Researcher: A phenylalanine on a strand, flanked by leucine and isoleucine side chains, marks this site on a PqqD family protein from Chloroflexota.

The target sequence is MSQRPRREPDYCLEVIDNELLLFHPARTQILYCNETASLIWQLCDGQRSSEEITALLAAAFPQAAETIAADVAATLQQFMQQGAIEWV

The starting minibinder, 67 residues long, is NNNNKLSPKKLRKLERVLEKFLKYYQDLTEEAVEEAGGAHAEEILAEGARRKRLFTKQFYEMVDAQQ

Backbone model:
């Protein structure tokens, strides 16, 4: 079963260096995204499965393919747990 | 987390973002009081203050997790 992560739509973004702060005013919530999580967040458009996100990042960073897969999985679980994404 | 020790410069950048978001909440609260014509002003102001305190607490918990 191929789940597709989609960003919750009401986050405001602040960029600090190559990282993101995600601010959800209605939820009174702030989330920190390091460089890797920021890339994953931007790819969570509801049109890509986690496998497709992994494939895109592995193509960009080919020496790290197995590390990237684990990072994507952990990051998406964290986003889901925090309510920052939903599965579609 | 190779750079999880925050530089003073990065910490100052993060704190400026906090100030920006607290001002956003303050502006929303003031707009809500004005739109209500002063009705329920104490409740609206108290909720705004509560949200700012909660957000500030969460912000520094997030910062502490980066150290």
């Amino acid at each position: 079963m191929s789940q597709r992560p989609r960003r919750e739509p009401d986050y405001c973004l602040e960029v600090i260096d190559n990282e993101l702060l995600l601010f959800h005013p209605a939820r009174t919530q702030i989330l920190y995204c390091n460089e890797t999580a920021s890339l994953i967040w931007q790819l969570c458009d509801g049109q890509r499965s986690s496998e497709e996100i992994t494939a895109l990042l592995a193509a960009a960073f080919p020496q790290a393919a197995e590390t990237i897969a684990a990072d994507v999985a952990a990051t998406l679980q964290q986003f889901m747990q925090q309510g920052a994404i939903e599965w579609v | 987390n190779n750079n999880n020790k925050l530089s003073p410069k990065k910490l100052r950048k993060l704190e400026r973002v906090l100030e920006k978001f607290l001002k956003y909440y303050q502006d929303l609260t003031e707009e809500a009081v004005e739109e209500a014509g002063g009705a329920h002003a104490e409740e609206i102001l108290a909720e705004g203050a509560r949200r700012k305190r909660l957000f500030t607490k969460q912000f520094y918990e997030m910062v502490d997790a980066q150290q």

Modeller: All structures and outcomes here come from prediction rather than measurement, and real binding may differ. Each trial alters the best binder so far, the template, and is compared with it.

Researcher: What does F to L at position 55, in helix 2, do?

Modeller: It ranks far better and becomes the template. Leucine keeps the ring's contacts with target F23, T28 and I30 and adds Q29, while binder Y25 gains a hydrogen bond to target T28. The smaller side chain probably lets the helices settle more comfortably against the strands.

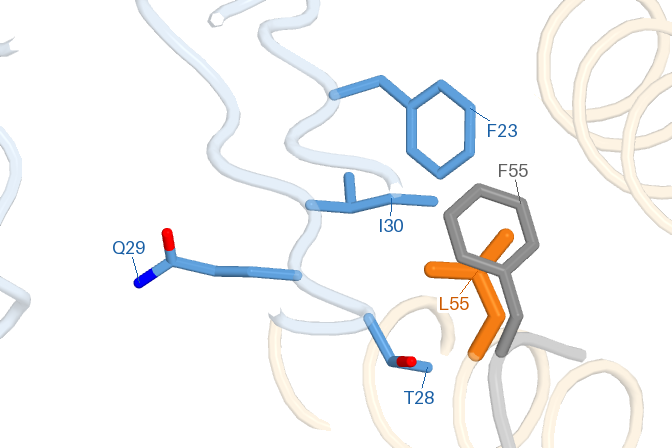
F to L at position 55, with the old side chain gray, the new one orange, and target F23, T28, Q29 and I30 blue. Dashes in these pictures mark polar contacts in a single prediction; the description keeps to bonds found in a majority of the models.

Researcher: And Y to L at position 25, in helix 1?

Modeller: That is predicted to be neutral, so tyrosine stays. Leucine touches only target F23, giving up packing and hydrogen bonds with P25 and T28, which suggests those are dispensable.

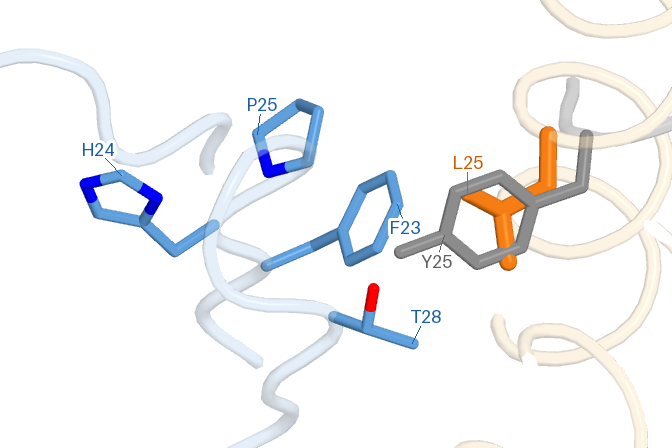
Y to L at position 25, beside target F23, P25 and T28.

Researcher: What about F to W at position 59?

Modeller: It ranks worse and is dropped. Either ring rests on target I30, but binder L55 loses touch with target Q29. The bulkier tryptophan may disturb the packing one helical turn away.

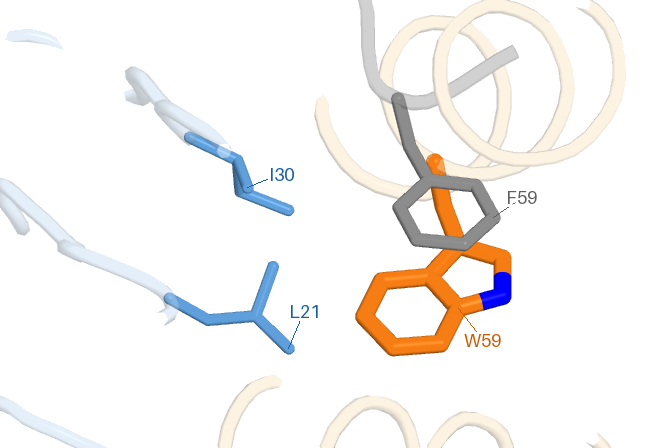
F to W at position 59, with target L21 and I30.

Researcher: M to I at position 62, further along helix 2?

Modeller: This substitution is predicted to be beneficial and is kept. Isoleucine trades target L21 for L31 while holding I30 and Y32, and binder Q58 takes over from F59 against target I30. A compact, branched side chain may suit this stretch of strand.

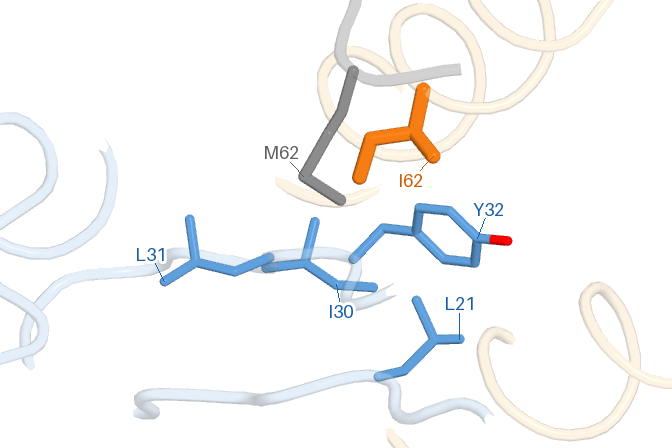
M to I at position 62, among target L21, I30, L31 and Y32.

Researcher: How does Y to L at position 25 fare on this template?

Modeller: It ranks about the same again and is left out. Both of tyrosine's hydrogen bonds disappear, while the nonpolar contact with target F23 survives.

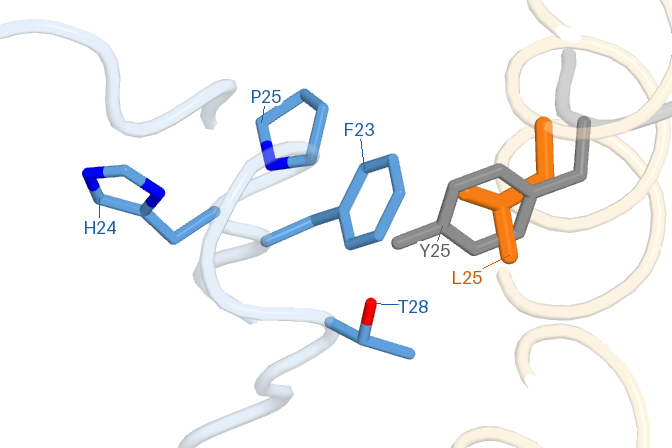
Y to L at position 25, near target F23, H24, P25 and T28.

Researcher: V to Y at position 17, in helix 1?

Modeller: The prediction is neutral, and valine remains. Tyrosine covers the same target E14, I16 and L21 and adds a hydrogen bond to the V15 backbone. Binder K13 loses its salt bridge to target D17, perhaps cancelling the gain.

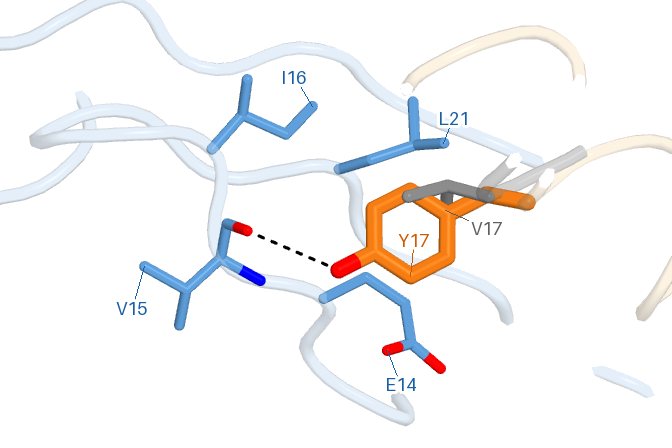
V to Y at position 17, with target E14, V15, I16 and L21.

Researcher: What happens with I to Y at position 62?

Modeller: The design ranks worse, so isoleucine stays. Tyrosine retains target Y32 but loses I30 and L31, suggesting that the long ring fits poorly along the strand.

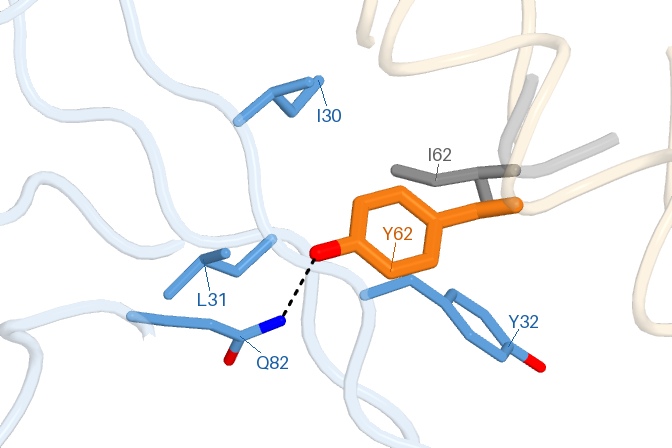
I to Y at position 62, beside target I30, L31 and Y32.

Researcher: And L to Y at position 55?

Modeller: It is predicted to be strongly deleterious and is discarded. Tyrosine makes hydrogen bonds to the backbone of target H24 and P25 but gives up leucine's contact with F23. Binder Y24 and Y25 also lose contacts, so the ring probably crowds this corner.

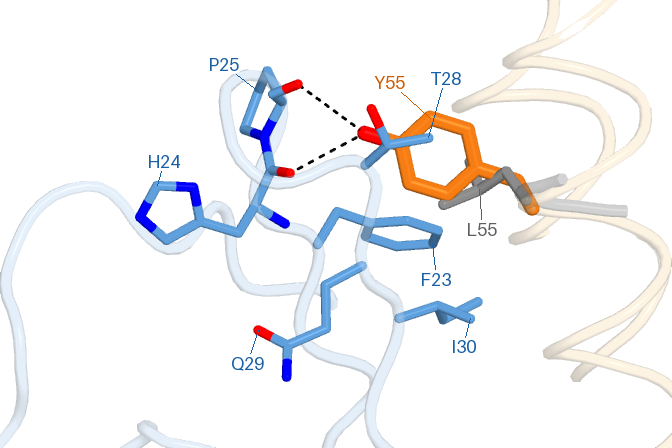
L to Y at position 55, among target F23, H24, P25, T28 and I30.

Researcher: Suppose Y to I at position 24, Y to L at position 25 and Q to L at position 66 come together?

Modeller: The combination ranks better, and all three enter the template. Binder I24 and L25 keep target F23 and release P25, while L66 lies against target Y32 as glutamine did. Aliphatic side chains plausibly suit these aromatic partners. The position 25 substitution is neutral alone, and the trial cannot assign the gain to any one change.

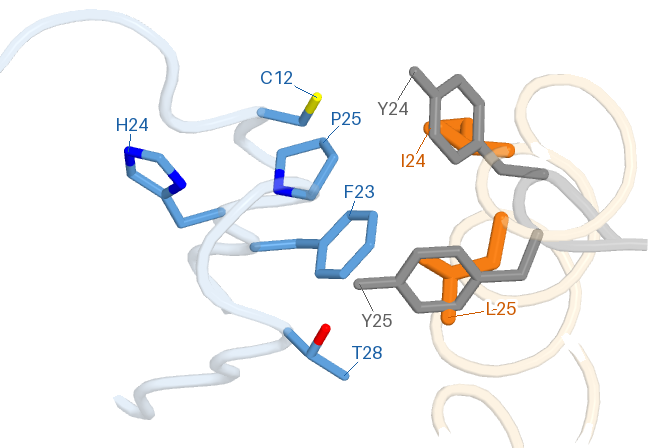
Y to I at position 24 and Y to L at position 25, with target C12, F23, P25 and T28.

Researcher: R to K at position 51, in helix 2?

Modeller: The ranking hardly moves, and arginine is retained. Both positively charged side chains lean on target T28, so they seem interchangeable here.

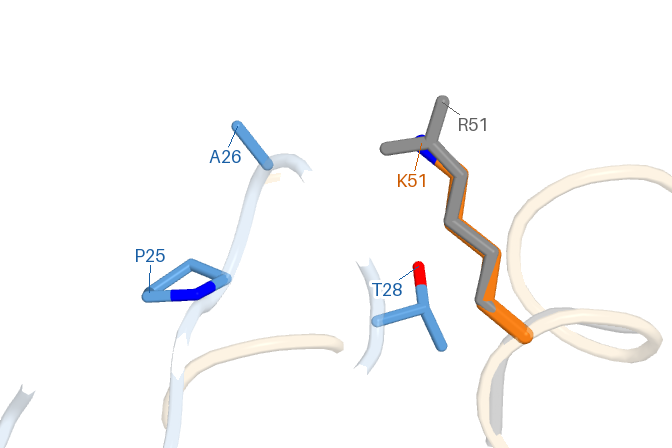
R to K at position 51, near target P25, A26 and T28.

Researcher: What of F to H at position 21, L to V at position 55 and Q to M at position 58?

Modeller: Together they rank far worse, and none is kept. Binder F21 spans target E14, L21, F23 and I30, whereas histidine offers only a hydrogen bond to E14. Valine makes no lasting contact. Methionine touches target F23 and I30 but lacks glutamine's hydrogen bonds to the T28 and I30 backbone. Losing central hydrophobic packing is a likely cause, though the effects cannot be separated.

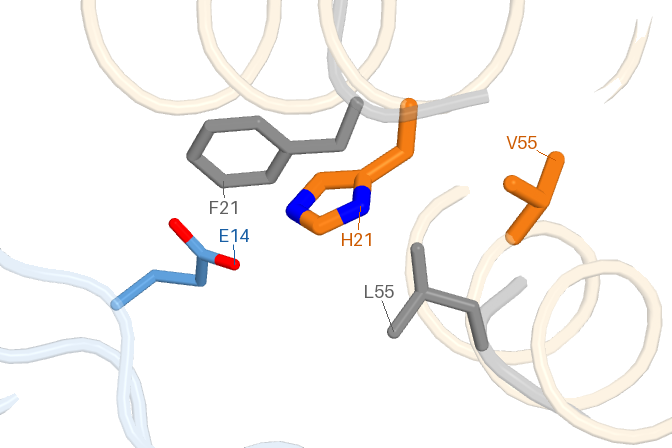
F to H at position 21 and L to V at position 55, with target E14 and the old binder overlaid on the new pose.

Researcher: L to A at position 55, alone?

Modeller: That is predicted to be neutral, leaving leucine in place. Alanine only grazes target F23, T28 and I30, where leucine packs, while binder I24 picks up target C12 and P25. Position 55 apparently tolerates spare room better than aromatic bulk.

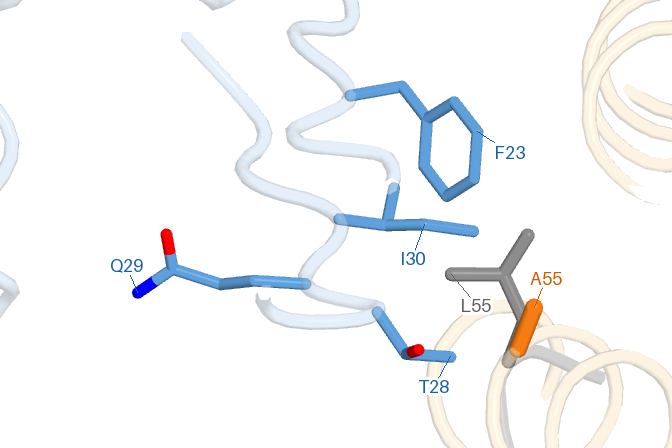
L to A at position 55, beside target F23, T28, Q29 and I30.

Researcher: V to I at position 17?

Modeller: It ranks level with the template, which stands. The slightly larger side chain meets the same target E14, I16 and L21.

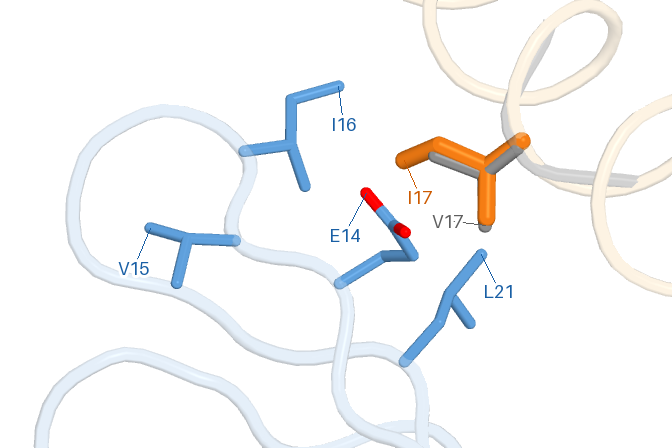
V to I at position 17, with target E14, I16 and L21.

Researcher: How about L to K at position 14, L to F at position 55 and Q to I at position 58?

Modeller: The set is predicted to be strongly deleterious and is dropped. The binder cannot be placed reliably, so there are no new contacts to interpret. Possible causes are a charge where binder L14 covered target I16 and L21, the returning ring at position 55, and isoleucine's inability to make glutamine's hydrogen bonds.

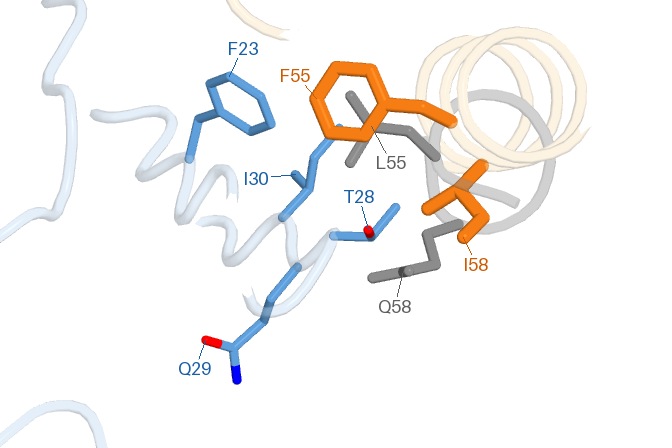
L to F at position 55 and Q to I at position 58, with target F23, T28, Q29 and I30.

Researcher: L to M at position 25?

Modeller: The predicted effect is neutral, so leucine stays. Methionine reaches beyond target F23 to P25 and T28, while binder L55 loses target T28. As with tyrosine, the extra reach brings no evident advantage.

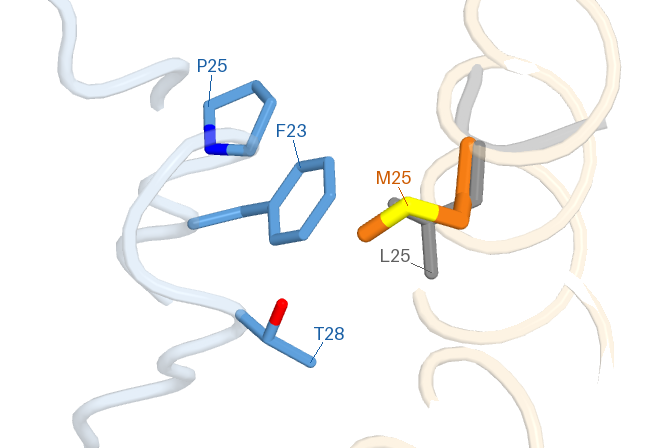
L to M at position 25, near target F23, P25 and T28.

Researcher: And L to Y at position 55, now that positions 24 and 25 are aliphatic?

Modeller: It still ranks far worse and is rejected. Tyrosine keeps leucine's partners and adds hydrogen bonds to the target backbone, but binder L25 comes off target F23, and binder Q58 and F59 stop packing against target I30. The ring seems to gain its contacts at its neighbours' expense.

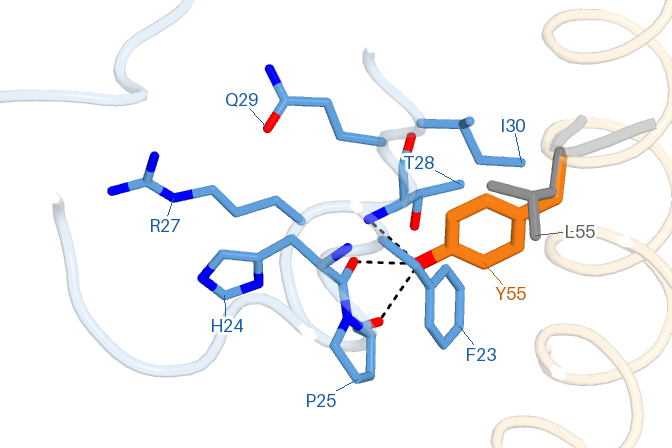
L to Y at position 55, among target F23, H24, P25, T28 and I30.

Researcher: L to F at position 14, in helix 1?

Modeller: This trial ranks about the same, and the template is unchanged. Phenylalanine preserves the packing against target I16 and L21 and extends to Y32, so there appears to be room for a ring here.

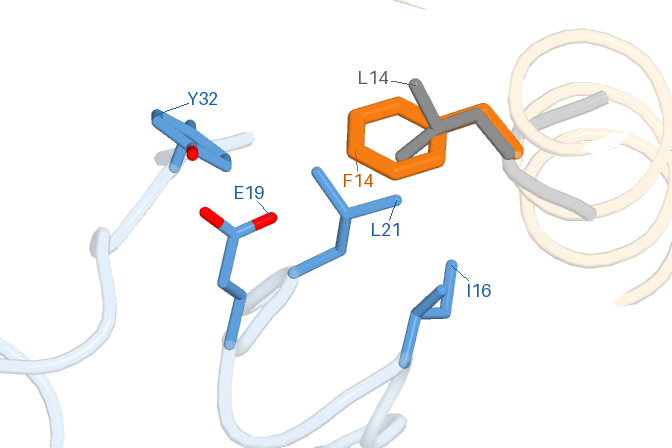
L to F at position 14, beside target I16, L21 and Y32.

Researcher: What follows from V to F at position 17, F to I at position 21 and Q to T at position 58?

Modeller: They are predicted to be deleterious together and are not adopted. Binder F17 exchanges target I16 for F23, and binder I21 keeps target F23 and I30 but loses E14 and L21. Threonine merely brushes target I30, without glutamine's backbone hydrogen bonds. Shorter reach at positions 21 and 58 may matter, but neither is tested alone.

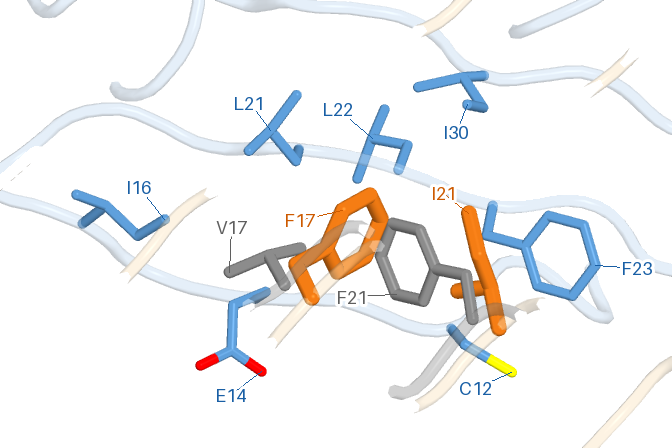
V to F at position 17 and F to I at position 21, with target E14, I16, L21, F23 and I30.

Researcher: Which design comes out best overall?

Modeller: The template carrying I24, L25, L55, I62 and L66. It ranks far better than the start, and its interface is predicted with confidence.

Its sequence is NNNNKLSPKKLRKLERVLEKFLKILQDLTEEAVEEAGGAHAEEILAEGARRKRLLTKQFYEIVDALQ

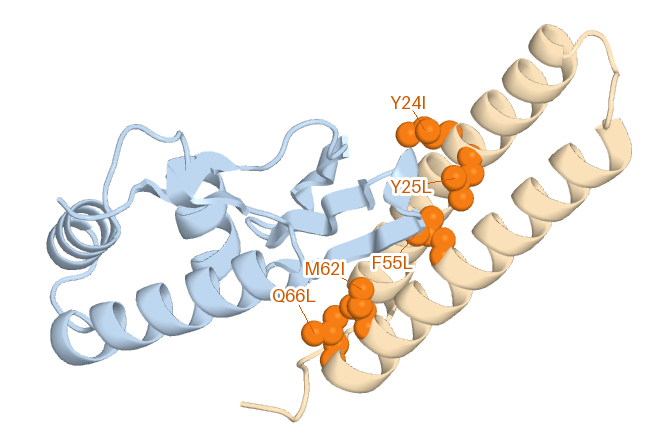
The whole final complex, with the target pale blue, the binder pale orange and side chains that differ from the start as orange spheres.

Researcher: So what does this target want from a binder?

Modeller: The predictions favor a hydrophobic face across two helices, covering target L21, F23, I30 and Y32. On the binder, that means leucine or alanine at 55, isoleucine at 62, phenylalanine at 59 and, as a group, aliphatic residues at 24, 25 and 66. Binder F21 spans the centre and Q58 bonds to the target backbone, though both change only in combinations. Positions 14 and 17 accept larger hydrophobic residues, and binder K10, K13 and K20 pair with target E19, D17 and E14.

The predictions disfavor an aromatic ring at 55 most clearly, and also tryptophan at 59, tyrosine at 62, and replacing binder F21 and Q58 together. Extra hydrogen bonds are not expected to help when they disrupt the surrounding packing.